The target is an NYN domain-containing protein.

Target sequence: MDRVAVFIDGSNFFFACKESLGRTDIDLGKFAAWVVGPGRQLVRTYYYNCPLPPDSDVEQQKRQQRFYGALARIPYFEVRLGKLSKKQVHCGACGQTAERYVEKGVDMRIGVDMLSLTSKSLIDVPILVSGDGDLVEAIKAVKELGKHVELATLPRGRSWELVQAADVVHELDEPKMKPFFIRT

Starting minibinder: MRVRLEADDDDDDEYLREVLSRQAPDRRKLRALLALLAGFGSSFDEIDPNHWEFTADDTRYTIRLEPDP

Here is the predicted structure of the unmutated complex.
Amino acid sequence: MDRVAVFIDGSNFFFACKESLGRTDIDLGKFAAWVVGPGRQLVRTYYYNCPLPPDSDVEQQKRQQRFYGALARIPYFEVRLGKLSKKQVHCGACGQTAERYVEKGVDMRIGVDMLSLTSKSLIDVPILVSGDGDLVEAIKAVKELGKHVELATLPRGRSWELVQAADVVHELDEPKMKPFFIRT
Amino acid sequence: MRVRLEADDDDDDEYLREVLSRQAPDRRKLRALLALLAGFGSSFDEIDPNHWEFTADDTRYTIRLEPDP
């Protein structure tokens, strides 16, 4: 029985759901179990995102905290937050300098976790949930070790490079995702 | 042997360091790790056979292959 872990690129998947389905209220626990399917063991679901910038709307920050708290209560579900890095951004047009918060290392963490868990034989098959083509190197690295990699992806924002690289592609659409909508 | 990752600014990623430092020194696994990191980086330099550097997300990372403690 294959041991499977699901790796969800949180911000990418949120955008893909919004653009492909018109909604973002997905029961990620049920979704992960479904994509693994029968005859395989879902070992853990990993959800990757970054906190909102500290200067963002307070009510948005509270909603995000509640969302991550709810995810953390799902059995065998782990939220892994990256860090924000404050950068100076120079405007060549106006000559002004501004501070911006940028995500640091989220894609690298996804790739390293996929490679680490498969290289240690802690899981047999990683399933990547993303359309971000920057993650193609993670798929290639896992395959270099002789392991199978699966992709689950929605149509909007889908990377052709990911689709070509993965061993199995779960092409998601509204009929497949509808059972996982939290608001019916 | 073990793989060690360091970053050049205060935004050191302790999680990535811990995960990478636990890698077994299998040649195939190390090559896969280096290829993955090179794919994320804007530059990737081999300083010597046990020492590599790369830049990703405006951070300079150092990778070393070291003897076990």

All structures and binding effects here come from computed models of the complex, not from measurement.

## Candidate 1: A32Q

Grafting A32Q onto the starting design left its predicted grip about the same. In the binder's second helix, Ala32 had rested against target Leu115, Glu144 and Leu145. Glutamine kept only Leu145, which binder Arg28 stopped packing against. The starting design remained the current lead.

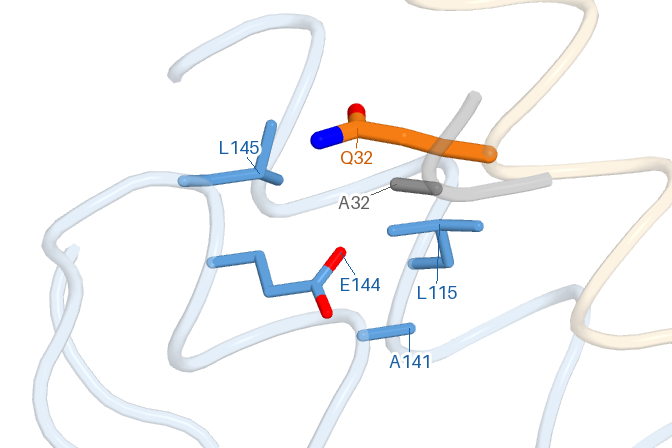
A32Q, with the old side chain in gray, the new in orange, and target Leu115, Ala141, Glu144 and Leu145 in blue. Here and below, any dashes link polar atoms that lie close in one sampled model; the text follows the consensus of the predictions, so the two can differ.

## Candidate 2: R22Q

Predicted affinity improved greatly after R22Q. Arg22, in the binder's first helix, had only grazed target Lys120, whereas glutamine hydrogen-bonded to it. Replacing a positive charge beside a lysine with a neutral acceptor probably explained the gain, which came although binder Leu16 loosened from target Met108. The edit was carried forward.

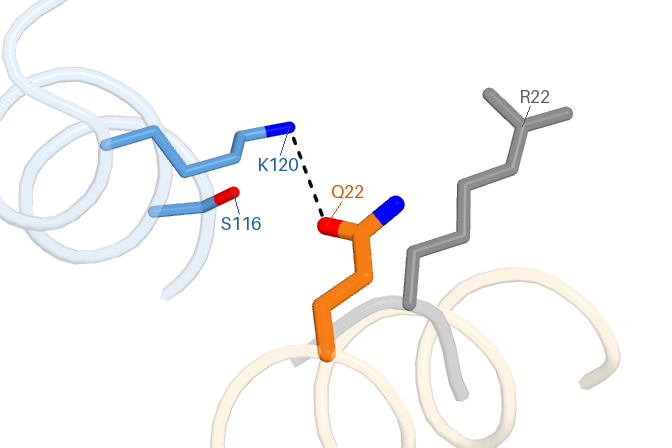
R22Q beside target Ser116 and Lys120.

## Candidate 3: A32Q with Gln22

Relative to the current lead, A32Q greatly weakened the modelled association. Alanine had fitted against target Leu115 and Leu145, but glutamine merely brushed them. Binder Arg28 and Lys29 also lost packing, while Leu33 and Phe40 gained some. The larger, polar side chain may have fitted poorly, though the contacts did not explain why it had been tolerated earlier. Ala32 stayed.

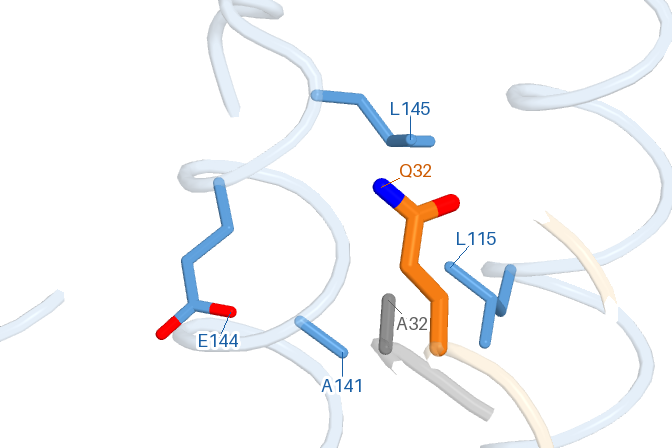
A32Q among target Leu115, Ala141, Glu144 and Leu145.

## Candidate 4: F54T

Binding after F54T was predicted to be much reduced, and the edit was dropped. Phe54, on the binder's third strand, had only skimmed target Met108. The variant could not be placed reliably, so its contacts were unknown. Perhaps the ring had supported the binder's own core.

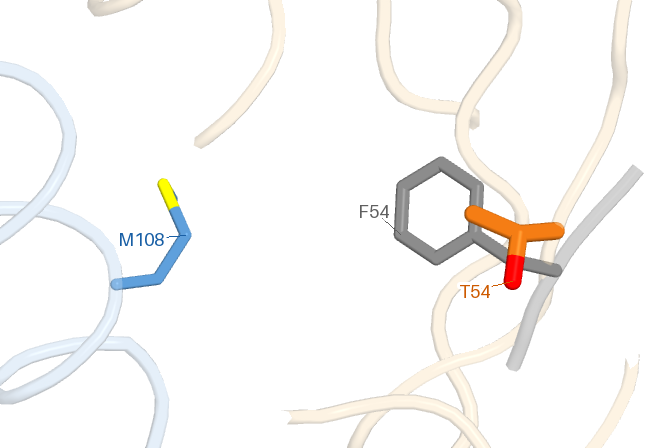
F54T near target Met108.

## Candidate 5: R28Q

With R28Q in place, computed binding fell sharply. Arg28, in the binder's second helix, had lain against target Leu145, while glutamine scarcely reached that residue or Glu144. Binder Gln23 lost its hydrogen bond to target Ser119, and new polar contacts from binder Asp11, Asp13 and Tyr15 did not compensate. Arginine was retained, its length or charge probably suiting the region around Glu144.

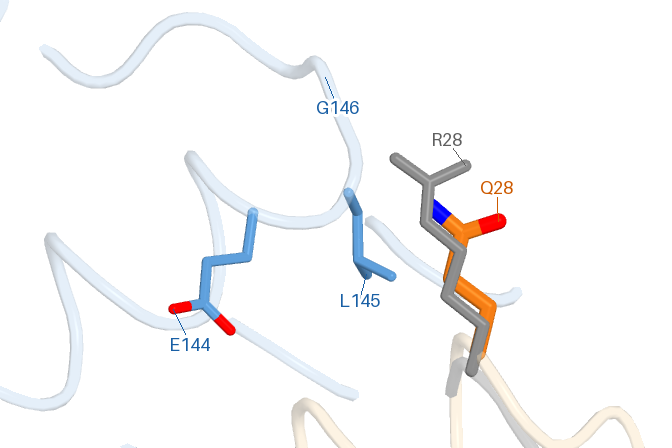
R28Q beside target Glu144, Leu145 and Gly146.

## Candidate 6: L16I

In the L16I variant, predicted recognition of the target was far poorer than in the current lead. Isoleucine actually packed against target Met108 and Val112, which this first-helix leucine had touched only lightly. Elsewhere, however, binder Asp57 lost its packing with target Lys104, and binder Asp58 its salt bridge to target Lys87. The β-branched side chain may have shifted how the binder sat. Leu16 was kept.

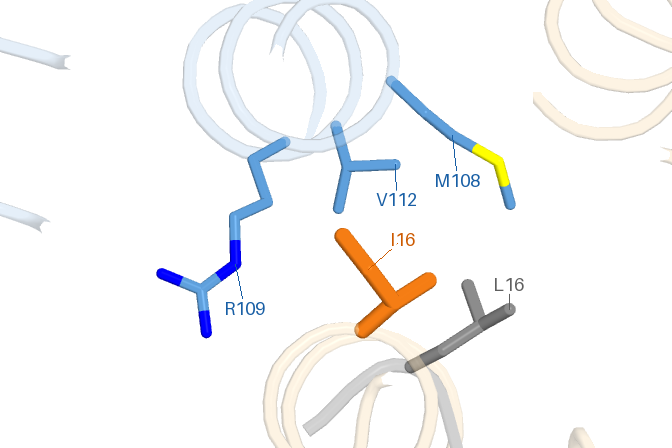
L16I with target Met108, Arg109 and Val112.

## Candidate 7: L36I

Introducing L36I into the current lead loosened its predicted grip. From the binder's second helix, Leu36 had reached into a largely nonpolar patch formed by target Gly111, Val112, Leu115, Glu137, Ala138 and Ala141. Isoleucine lost Val112 and Glu137, although binder Leu33 picked up the former, and binder Tyr15 stopped packing against target Asp113. Shape seemed to matter as well as hydrophobicity, and leucine stayed.

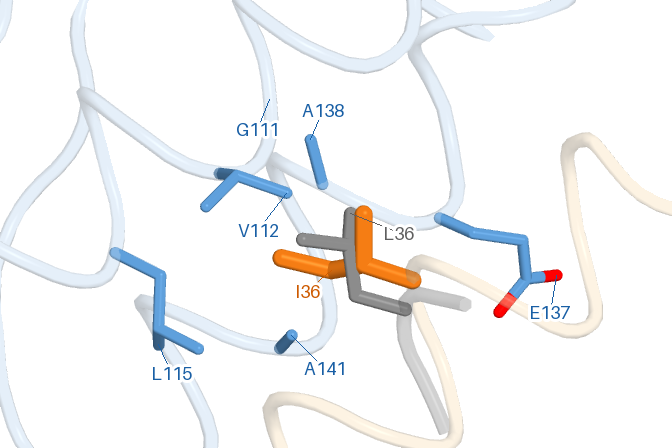
L36I among target Gly111, Val112, Leu115, Glu137, Ala138 and Ala141.

## Candidate 8: Q23F

Computed affinity improved after Q23F. Gln23, in the binder's first helix, had hydrogen-bonded to target Ser119. Phenylalanine instead lay across target Leu115, Ser116 and Ser119, and burying that surface presumably outweighed the lost bond. Binder Lys29 also gained packing with target Leu145, while binder Ala32 drew away from Leu115. The edit joined R22Q in the current lead.

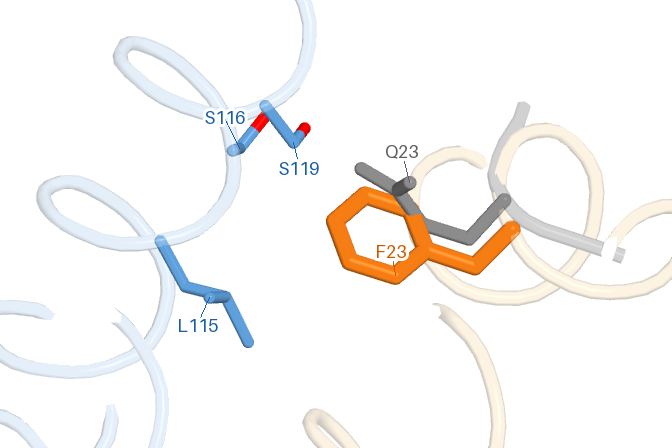
Q23F beside target Leu115, Ser116 and Ser119.

## Candidate 9: G39A

Compared with the current lead, G39A weakened the predicted association. The added methyl group, on the binder's second helix, met target Glu137, which glycine had hardly touched. Binder Leu36 also gained Glu137 but lost target Leu115 and Ala141, apparently a poor exchange of nonpolar partners for a charged one. Glycine was retained.

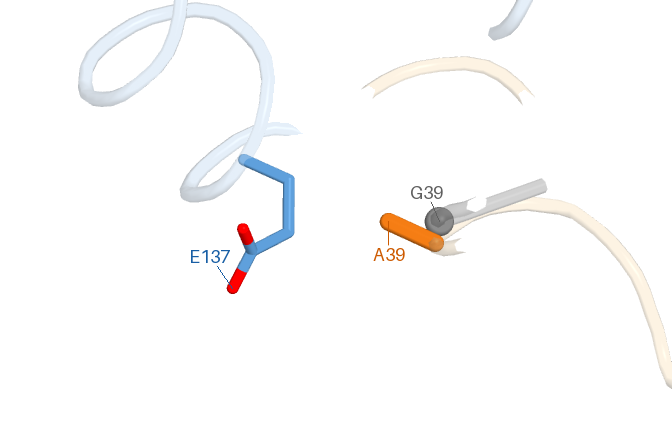
G39A next to target Glu137.

## Candidate 10: L36E

Binding was expected to be far weaker after L36E, and the edit was discarded. Binder Leu36 had nestled among target Gly111, Val112, Leu115, Ala138 and Ala141. The glutamate variant gave no trustworthy arrangement of the complex, but the cost of burying a carboxylate in that nonpolar patch was a likely cause.

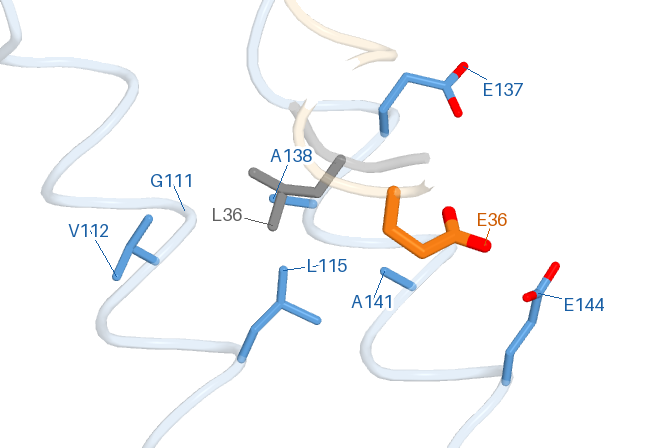
L36E with nearby target residues, including Val112, Leu115, Ala138 and Ala141.

## Candidate 11: D12V

With D12V in place, modelled binding stayed roughly level. Neither aspartate nor valine at this binder loop position made a lasting contact with the target, which probably explained the indifference. Binder Tyr15 lost its packing against target Val112 at no evident cost. The edit was not adopted.

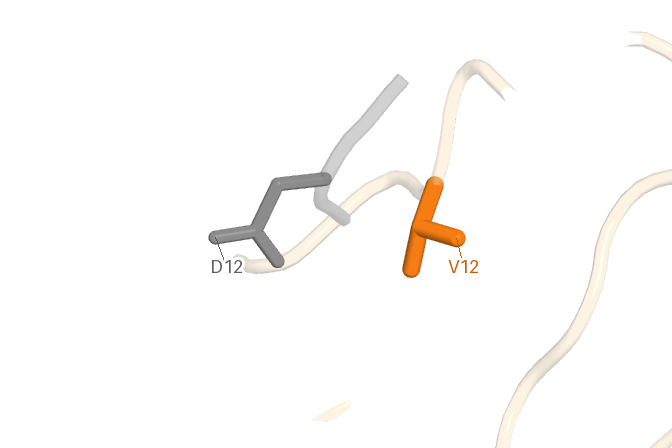
D12V, with no target residue near enough to be drawn.

## Candidate 12: L37A

The L37A variant was predicted to recognize the target far less well than the current lead. Leu37, in the binder's second helix, had pressed against target Met108, and alanine appeared too short to replace it. Binder Asp11, Arg28 and Phe40 also lost contacts with target Lys104, Glu144 and Asp134, respectively, suggesting a wider loosening. Leu37 stayed.

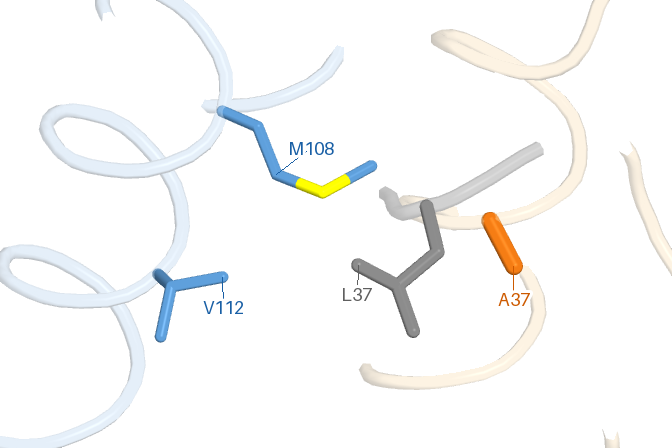
L37A near target Met108 and Val112.

## Candidate 13: F23Y

Grafting F23Y onto the current lead greatly loosened its computed grip. Tyrosine preserved the ring's contacts with target Leu115 and Ser116 and exchanged packing against Ser119 for a hydrogen bond. Binder Phe40 meanwhile traded target Asp134 for Gly111. Desolvating the hydroxyl may have been costly, but these modest changes did not account for so large a loss. Phe23 was kept.

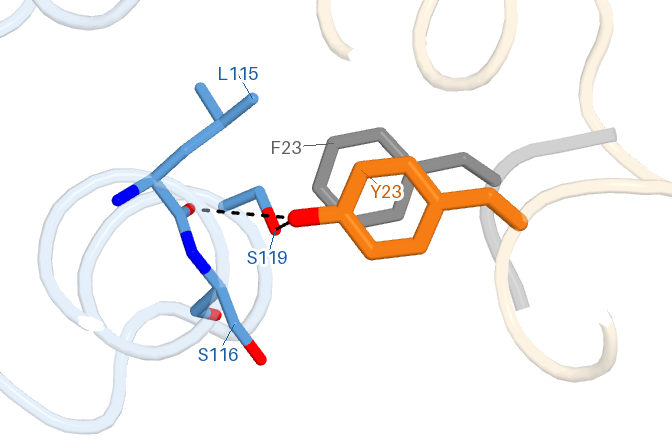
F23Y beside target Leu115, Ser116 and Ser119.

## Candidate 14: L33S

Predicted affinity dropped steeply after L33S. Leu33, in the binder's second helix, had sat against target Leu115, which serine barely reached. Binder Lys29 and Leu36 lost packing with target Leu145 and Ala141, respectively. A new salt bridge from binder Arg31 to target Glu144 apparently could not replace the hydrophobic contacts, and leucine remained.

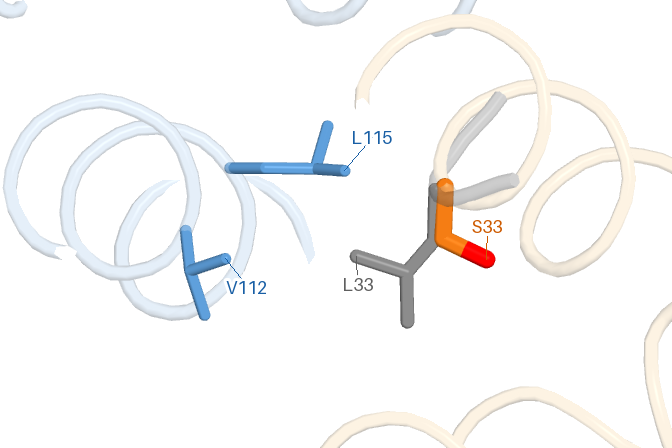
L33S near target Val112 and Leu115.

## Candidate 15: R28K

Relative to the current lead, R28K did not appreciably alter the modelled association. Lysine still lay along target Leu145 but lacked arginine's hydrogen bond to the backbone of target Glu144. Taken with R28Q, this suggested that a long, positive side chain mattered more than that bond. The current lead kept Arg28.

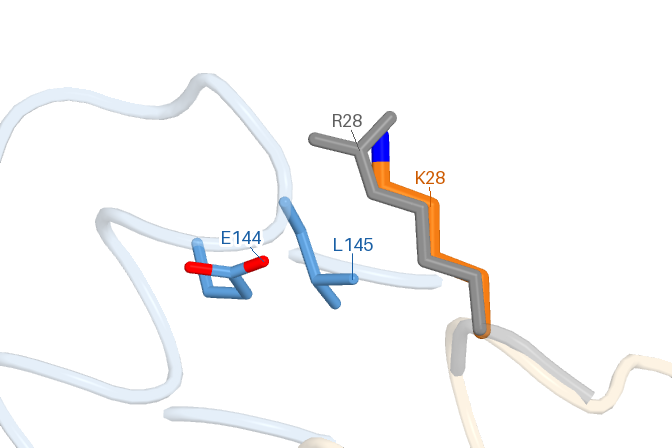
R28K beside target Glu144 and Leu145.

## Candidate 16: Y15S

Binding after Y15S was predicted to be reduced. Tyr15, in the binder's first helix, had leaned on target Arg109 and Val112 and hydrogen-bonded to Asp113. Serine made no persistent contact, presumably because its hydroxyl lacked the reach that the ring had provided. The edit was set aside.

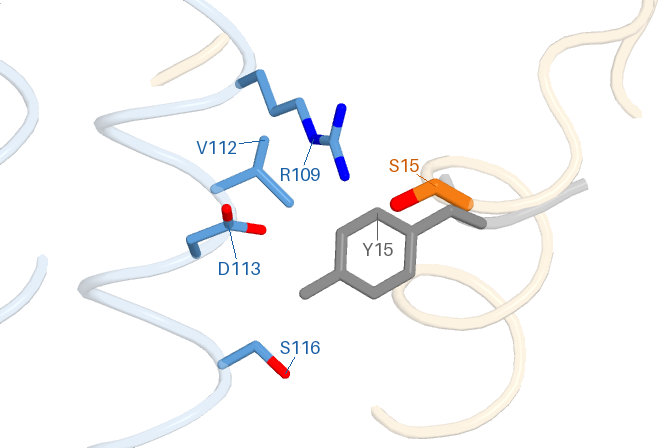
Y15S with target Arg109, Val112, Asp113 and Ser116.

## The final design

The best design was candidate 8, carrying R22Q and Q23F. Its interface was modelled with confidence, and it was predicted to bind far better than the starting design.

Final sequence: MRVRLEADDDDDDEYLREVLSQFAPDRRKLRALLALLAGFGSSFDEIDPNHWEFTADDTRYTIRLEPDP

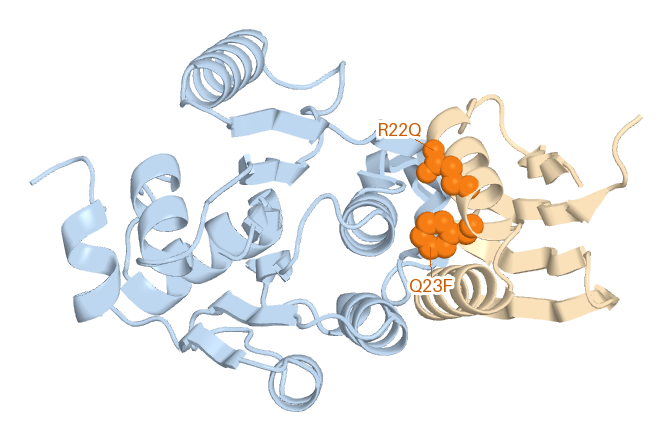
The final complex, with the target in pale blue, the binder in pale orange, and the R22Q and Q23F side chains as orange spheres.

## What this target wants from a binder

The predictions favored a hydrophobic center built on the binder's second helix, with Leu33 against target Leu115, Leu37 against target Met108, and Leu36 in the patch between target Val112, Leu115 and Ala141. Small residues suited neighboring binder positions 32 and 39. On the first helix, they favored tyrosine at 15, a neutral hydrogen-bonding glutamine at 22 facing target Lys120, and phenylalanine at 23 across target Leu115, Ser116 and Ser119. Binder position 28 did best with a long, positive side chain near target Glu144 and Leu145.

Binder Phe40 and Tyr61 also covered target Met108, and acidic binder loop residues paired with target Lys104 and Lys87, though no edit tested those residues directly.

The models argued against shortening or charging the central leucines, substituting isoleucine at binder position 16 or 36, and adding a hydroxyl to the ring at 23. An extra local contact often failed to help when established contacts elsewhere were lost with it.